Interviewer: The target is a T9SS type A sorting domain-containing protein from an Aerophobetes bacterium.

Target sequence: MRADLKVGLPAVAPALESLIVYPNPFKAAAGHSYITFEALTKEVTIRIFTLSGELVRKVELPFQYSWNWDLKNEQGEDVARGIYLYLVTNEAGEMRRGKIAVL

Starting nanobody, numbered sequentially: QVQLVESGGGVVQTGDSLMLSCTVSGHISGIEAVGWFRQTPRKQREFVAAIEWNSGSTIYGNSVKGRFTVSRDNAKNMVYLRMNSLKPEDTAVYFCAVNYFGGEYARVETAYAYWGQGTQVTVSS

In silico complex, binder last:
């Protein structure tokens, strides 16, 4: 029986159903350094937007169980405090969306 | 996979009407809106129109308001763009795309995740 997830560390999640995004809220004063997107499938695109719809960050992750957002935009600048939207999609056509508070 | 296929483009004369179709297939769960954008070689992509997937509410770009109508047939997973009173300025490649946020984000290009290949519309003077 071949059950890769049962014998070792997971390579990627089988579906985006288990996606978790933490910490939320992000609190630099509490010592948080990044926001983790965990339980990713293969071939994921993560997009992060301001509430006005301006693209903040986009990454394409072909084969990775998790990704850490360092709170920087596409220009490498720290993002402002506020509410951000995220969209996680994959090549299988699955989607998860949500909000993140940066304090 | 989410796939979008546009059809119905062509060459028409100033003042003519034309209807474009967008077929949406695959994992359609969670779609909030379908939008139409257009692109000429020398300009950035321009928002044309969008329709909310469930409610049927519509929104139009200023340059097409009153001339274009967006509609949907959810039984067929199709969205239509009827273009009346066409002008040479309407010449472009027309794309449909899906949006998972809807509402005020329906006119925001960067909020659209999956795009069709486009269909050419050419309006002769």
């Amino acid at each position: 029986m071949r059950a890769d997830l049962k014998v070792g560390l997971p390579a990627v999640a089988p579906a985006l159903e288990s996606l978790i995004v933490y910490p939320n809220p992000f609190k630099a004063a509490a010592g948080h350094s990044y926001i983790t997107f965990e339980a990713l499938t293969k071939e994921v695109t993560i997009r992060i937007f301001t509430l006005s719809g301006e693209l903040v960050r986009k990454v394409e992750l072909p084969f990775q169980y998790s990704w850490n957002w360092d709170l920087k935009n596409e220009q490498g600048e720290d993002v402002a405090r506020g509410i951000y939207l995220y969209l996680v999609t994959n090549e299988a056509g699955e989607m998860r969306r949500g909000k993140i508070a940066v304090l | 996979q989410v796939q979008l296929v546009e059809s119905g483009g062509g060459v028409v004369q100033t003042g003519d009407s034309l209807m474009l179709s967008c077929t949406v297939s695959g994992h359609i769960s969670g779609i909030e809106a379908v939008g139409w954008f257009r692109q000429t070689p020398r300009k950035q992509r321009e928002f044309v129109a969008a329709i909310e997937w469930n409610s049927g509410s519509t929104i139009y770009g200023n340059s097409v308001k009153g001339r274009f109508t967006v509609s949907r047939d959810n039984a067929k997973n199709m969205v239509y763009l009827r273009m009346n009173s066409l002008k040479p300025e309407d010449t472009a490649v027309y794309f449909c795309a899906v949006n998972y946020f809807g509402g005020e984000y329906a006119r925001v290009e960067t909020a659209y995740a999956y795009w069709g290949q486009g269909t050419q519309v050419t309006v002769s003077s």

Designer: Every structure and outcome here comes from computation, not measurement.

Interviewer: Any binding benefit from F101D, E104Y, T110N and Y114L?

Designer: None. They're a predicted liability, with no reliable pose. In the binder's CDR3 loop, F101 normally rests against target F49, L85, L87 and R97. Aspartate probably suits that oily patch poorly, though the swaps share the blame.

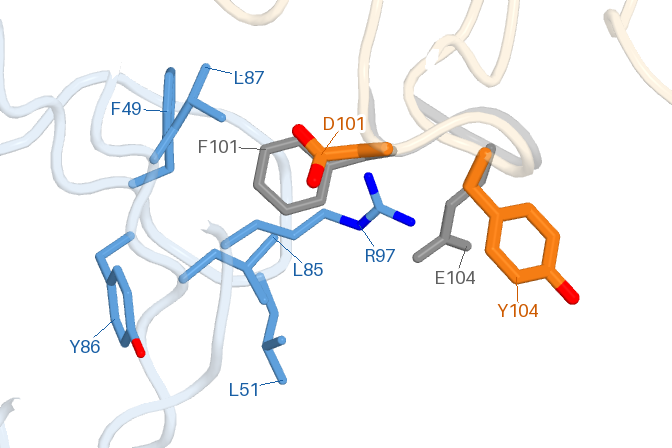
F101D and E104Y overlaid on the parent pose near target L51 and L87, with old side chains gray, new ones orange and target residues blue. Each close-up shows one of several predicted models, with close polar atoms joined by dashes; the discussion ignores those that don't recur across predictions.

Interviewer: Do F101I, Y105F, T110I and A113S undermine what the parent sequence does well?

Designer: Yes, predicted binding weakens and the pose is uncertain. Binder Y105 lies along target L51, S52, G53 and L85, hydrogen-bonding to L51's backbone. Losing its hydroxyl, or the ring at 101, may matter.

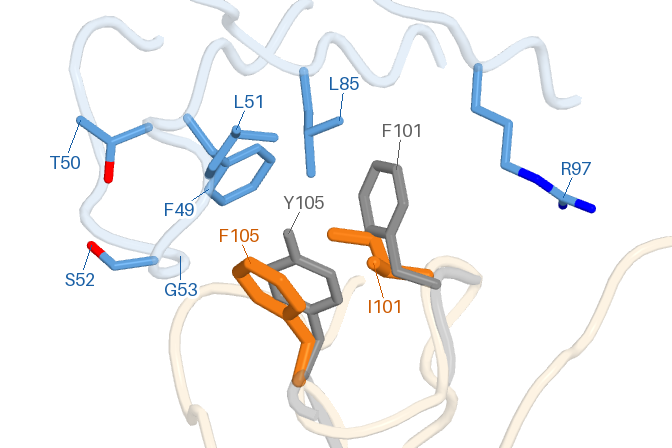
Y105F and F101I overlaid near target L51 and L85.

Interviewer: Rate F101E, Y105T, T110L and Y114N.

Designer: Harmful, most likely, with no dependable pose predicted. The aromatic rings all go, including binder Y114, which touches target T89 and bonds to N90's backbone. Smaller polar replacements probably cover less surface.

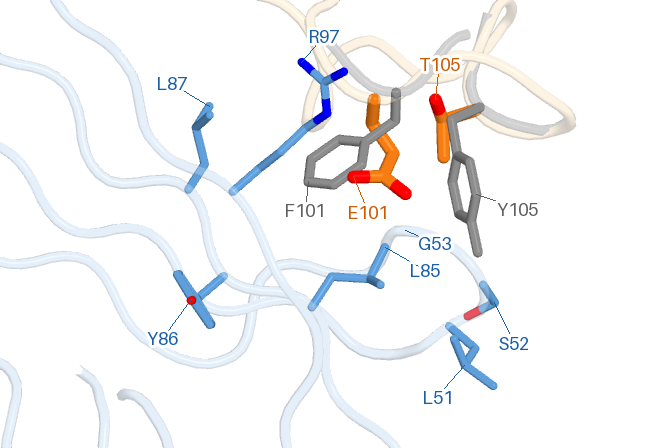
F101E and Y105T overlaid near target L85 and L87.

Interviewer: With F101Y and Y105K, does the binder become less sticky?

Designer: Yes, less sticky in the model, and hard to place. Position 101 keeps a ring, so I suspect lysine, a poor stand-in for tyrosine against the target's leucines.

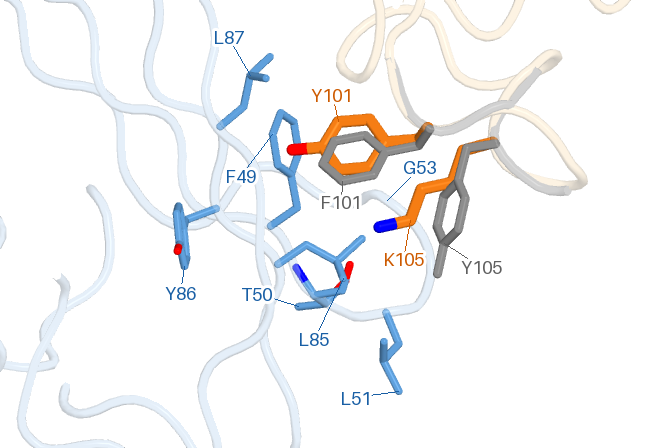
F101Y and Y105K overlaid near target L51 and L87.

Interviewer: Anything gained from Y105K with Y114R?

Designer: No, they're a predicted liability, without a trustworthy pose. Flexible, charged chains replace rings that sat against target L51 and T89. Either could be responsible.

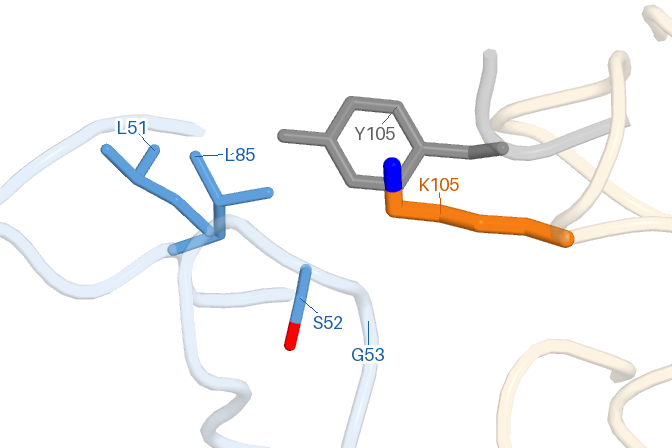
Y105K beside target L51 and L85.

Interviewer: Do G30Y, Y100D, Y105W and T110V undermine the parent sequence?

Designer: Yes, the prediction worsens and no clear pose emerges. Binder G30, in CDR1, and Y100 both make backbone hydrogen bonds to target R97. Y100 also covers target L87 and M95, which aspartate would probably do badly.

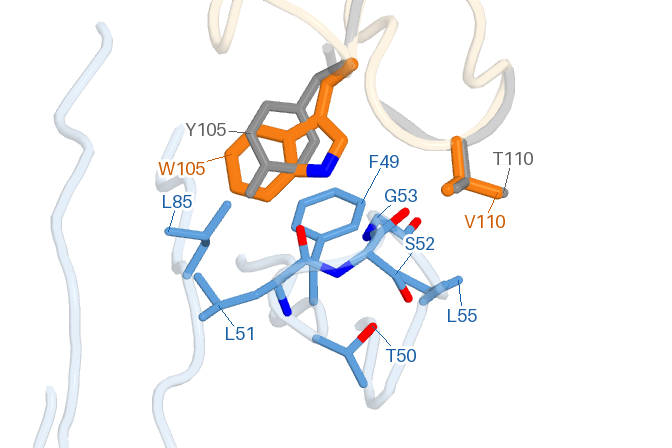
Y105W and T110V overlaid near target L51 and L55.

Interviewer: How do you rate F101Y with Y105N?

Designer: Harmful, by prediction, and the pose is unresolved. Asparagine can hydrogen-bond but lacks the broad face Y105 offers target L51 and L85. F101Y's share is unclear.

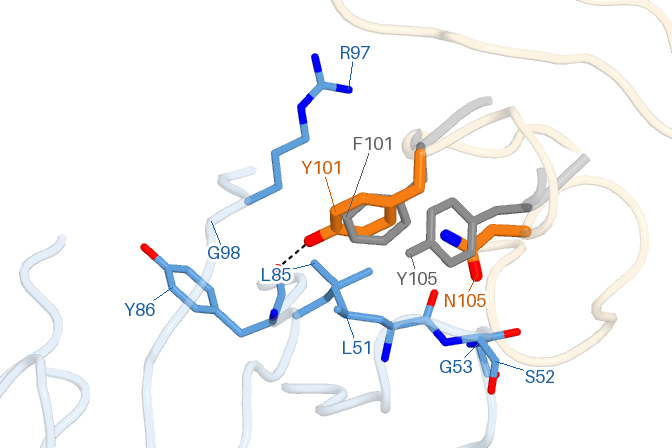
F101Y and Y105N near target L51 and Y86.

Interviewer: Do V108R and T110P make it less sticky?

Designer: No, it's predicted to become stickier, and both enter the parent sequence. Binder V108 only grazed the target, whereas arginine reaches S52's backbone, rests on G53 and forms a salt bridge with E54. Proline keeps threonine's contact with target L55, adds a backbone bond to R47 and may stiffen CDR3. Binder Y105 also gains contacts with target F49 and T50.

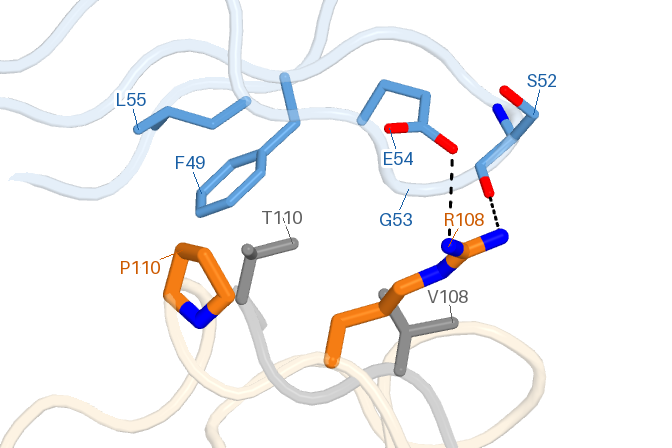
T110P and V108R near target S52, E54 and L55.

Interviewer: Any benefit from R108I and A113V?

Designer: None is predicted. They're a liability, leaving the pose in doubt. Isoleucine cannot reproduce arginine's bonds to target S52 and E54, which seems likelier to matter than changing binder A113, whose contacts are faint.

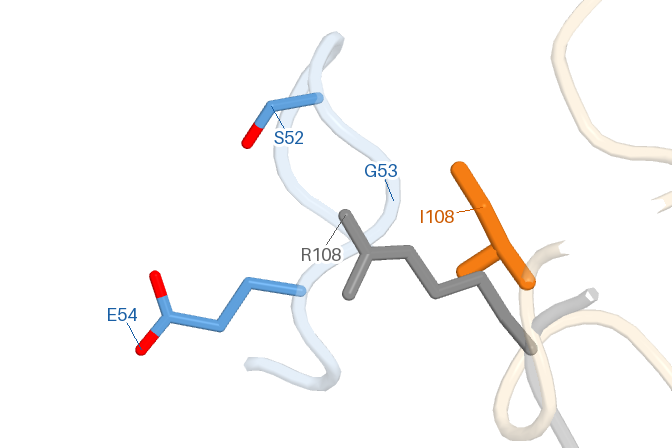
R108I beside target S52, G53 and E54.

Interviewer: Do E104R and Y114F undermine anything?

Designer: No, predicted binding keeps pace, so the parent sequence stays. Binder E104 hardly reached the target, while arginine touches L51 and S52 and bonds to L51's backbone. Phenylalanine still meets target T89 and G93 but loses tyrosine's bonds to the N90 and E94 backbones. Gain and loss may cancel.

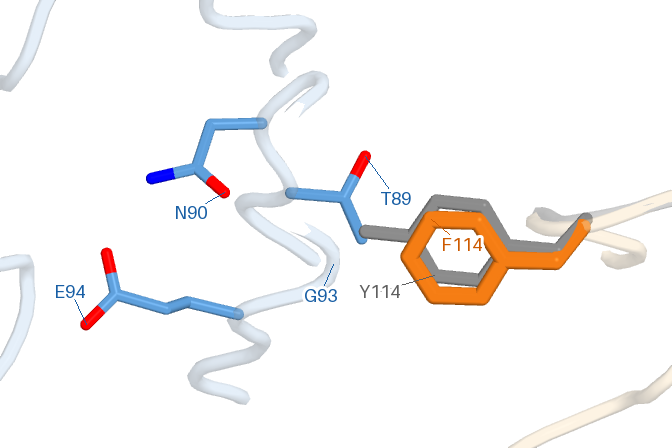
Y114F beside target T89, N90, G93 and E94.

Interviewer: Rate Y100E with F101W.

Designer: Very harmful in the model, with no credible pose. Glutamate brings charge to where Y100 covers target L87 and M95, and tryptophan may be too bulky for F101's place beside L85.

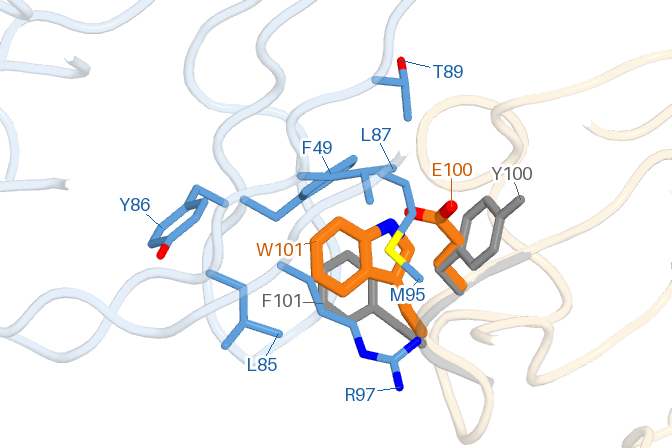
F101W and Y100E overlaid near target L85, L87 and M95.

Interviewer: Is it less sticky with G30A and Y100I?

Designer: Yes, far less by prediction, and no pose is convincing. Both original residues bond to target R97 through their backbones. Isoleucine is oily, so perhaps position 100 also needs a ring's shape, although G30A could contribute.

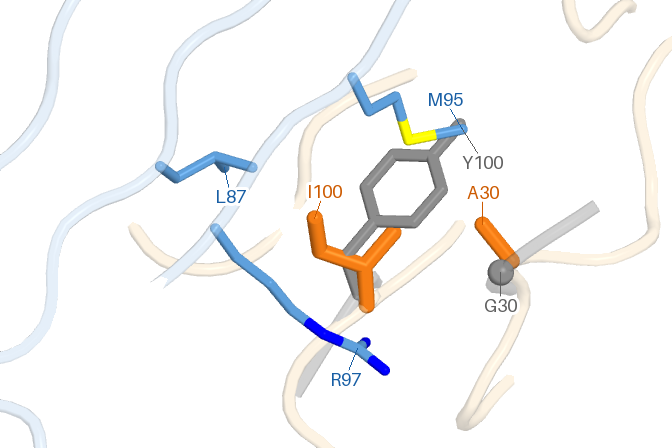
Y100I and G30A near target L87, M95 and R97.

Interviewer: Any benefit from Y105L, R108N, P110Y and Y114R?

Designer: None. They're a severe predicted liability, with no settled pose. They replace residues contacting the target from F49 to L55 and around N90, disturbing too much to single out a cause.

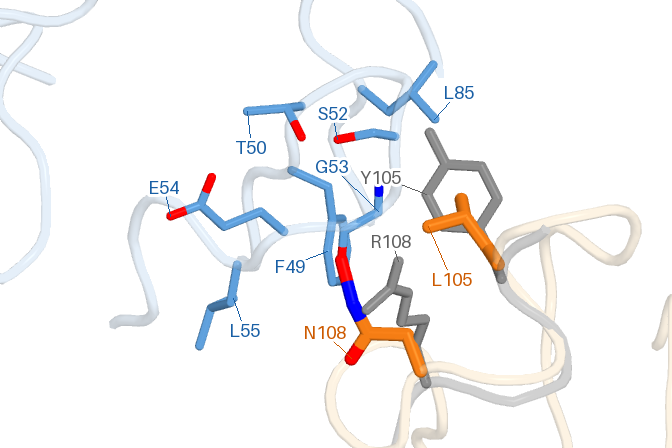
Y105L and R108N near target F49, S52 and E54.

Interviewer: Do G30L, F101Y, Y105F and Y114L undermine the parent sequence?

Designer: Yes, modelled binding falls and the pose is unreliable. Positions 105 and 114 stay hydrophobic but lose their hydroxyls, so missing bonds to target backbone at T50, L51, N90 and E94 are one plausible explanation.

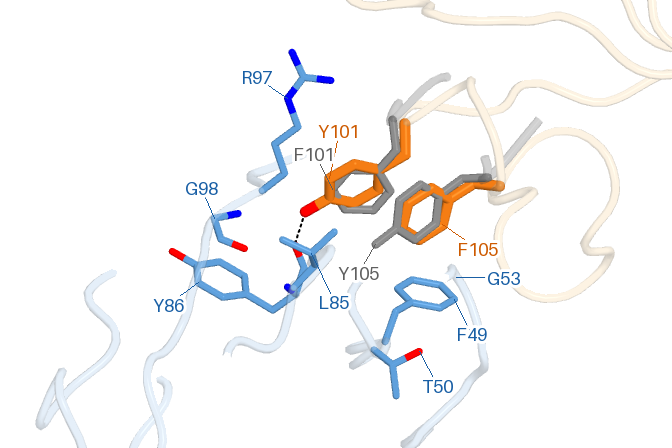
Y105F and F101Y near target T50, L85 and Y86.

Interviewer: What's your rating for G30D and A111M?

Designer: Strongly beneficial, the model says, and both carry forward. Position 30 trades its backbone bond to target R97 for contact with M95. Methionine keeps alanine's contact with target F49 and extends to G53, perhaps filling spare room. However, binder F101 and Y105 lose F49, and Y105 loses its T50 bond, so contacts only partly explain the gain.

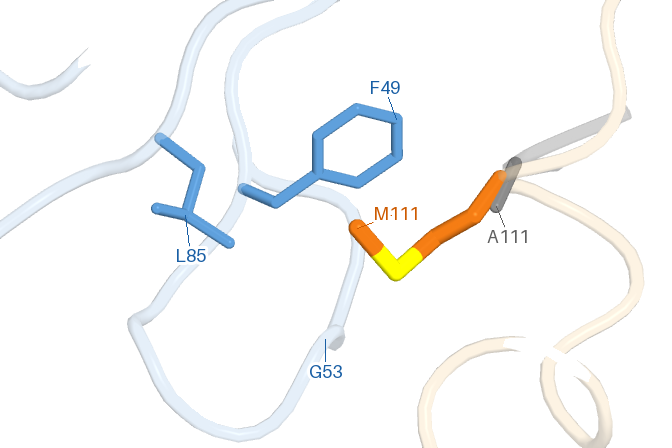
A111M beside target F49, G53 and L85.

Interviewer: Does it become less sticky with V34I, W53R, G102S and A113V?

Designer: No, stickier by prediction, and the parent sequence takes them all. Valine leans on target R47, which alanine only brushed. The other swapped positions make no lasting target contact, so any effect is probably indirect. Binder E32 now packs against target R97, while Y114 loses target T89, G93 and E94. No swap earns sole credit.

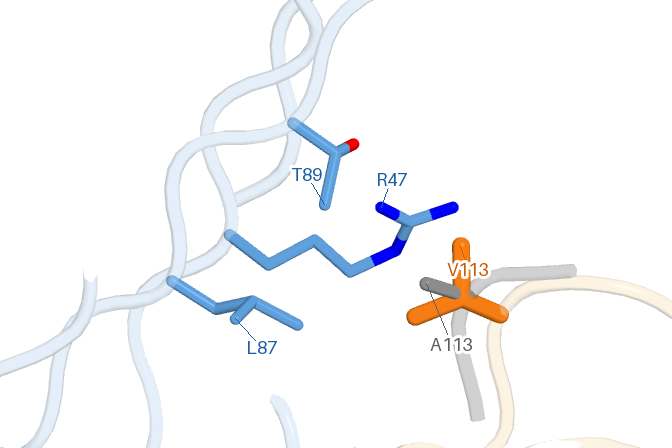
A113V beside target R47, L87 and T89.

Interviewer: Any benefit from H27F and F101Y?

Designer: No predicted benefit, no harm, and neither is kept. Either ring at binder position 27 rests on target G93. Y101 preserves contact with target L85, L87 and R97 and adds a bond to Y86's backbone, while binder E32 loses its packing against R97. Tyrosine appears tolerable here, suggesting its companion swaps drove the earlier declines.

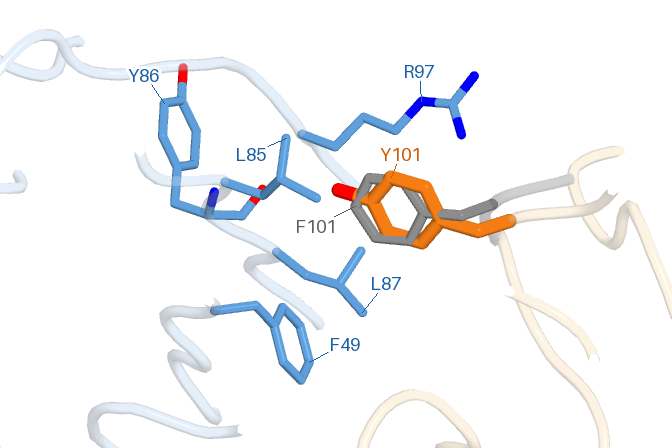
F101Y beside target L85, Y86, L87 and R97.

Interviewer: Do Y105L and P110M undermine the parent sequence?

Designer: Yes, predicted binding weakens. Methionine meets target L55, which proline by now only skims. But leucine retains just target S52, losing G53, L85 and both the packing and hydrogen bond at L51. Binder Y114 also loses its bond to target N90. Oiliness alone seems insufficient at 105.

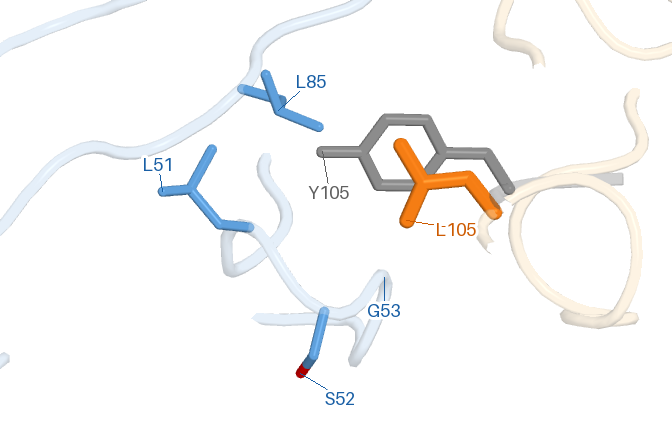
Y105L beside target L51, S52, G53 and L85.

Interviewer: Rate Y105V with V113Q.

Designer: Very harmful, according to the prediction. Glutamine keeps contact with target R47, adds a hydrogen bond to it and reaches L87. Yet valine at 105 touches only target S52 and G53, while binder H27 loses target G93 and Y114 loses N90. Those losses apparently outweigh the additions.

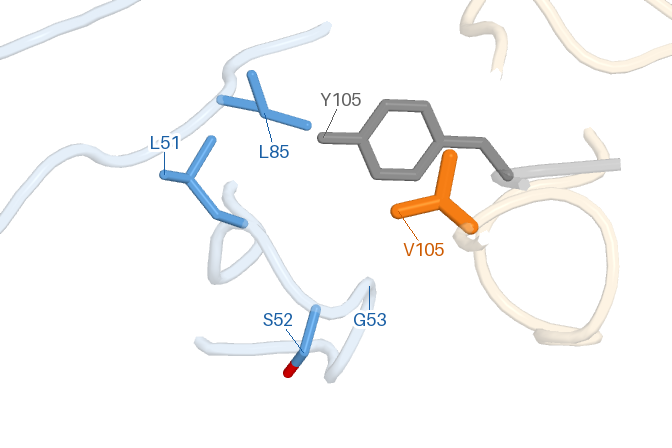
Y105V beside target L51, S52, G53 and L85.

Interviewer: Which design comes out best overall?

Designer: The one carrying G30D, V34I, W53R, G102S, V108R, T110P, A111M and A113V. It has a confidently modelled interface and is predicted to bind far better than the start.

Its sequence is: QVQLVESGGGVVQTGDSLMLSCTVSGHISDIEAIGWFRQTPRKQREFVAAIERNSGSTIYGNSVKGRFTVSRDNAKNMVYLRMNSLKPEDTAVYFCAVNYFSGEYARREPMYVYWGQGTQVTVSS

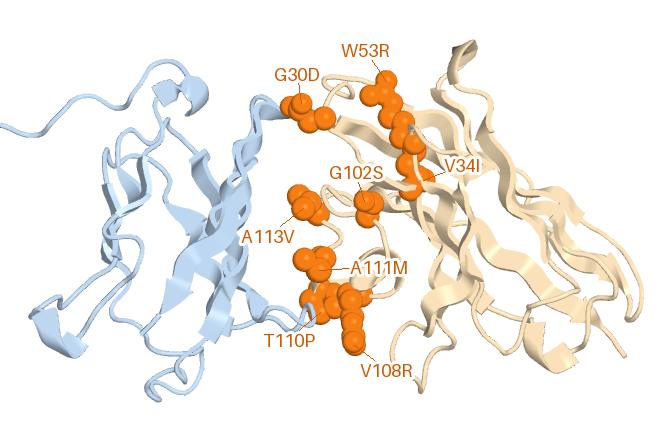
The final complex, with target pale blue, binder pale orange and changed side chains as orange spheres.

Interviewer: What does this target want from a binder?

Designer: The predictions favor CDR3 rings across its hydrophobic strands: Y100 over target L87, T89 and M95, and phenylalanine or tyrosine at 101 against L85, L87 and R97. They favor tyrosine at 105, which both covers the target's L51 loop and bonds to its backbone.

Around that core, they favor binder R108 reaching target S52, M111 on F49 and G53, and V113 on R47, with proline at 110. Binder Y114 bonds to target N90 and Q1 to the E91 and A92 backbone, while in CDR1, H27 meets target G93, D30 meets M95 and E32 forms a salt bridge with R97.

Avoid acidic or non-aromatic residues at binder positions 100 and 101, and replacing Y105 or R108. Every such variant fares worse in the predictions, though always alongside other swaps, so each individual preference remains an inference.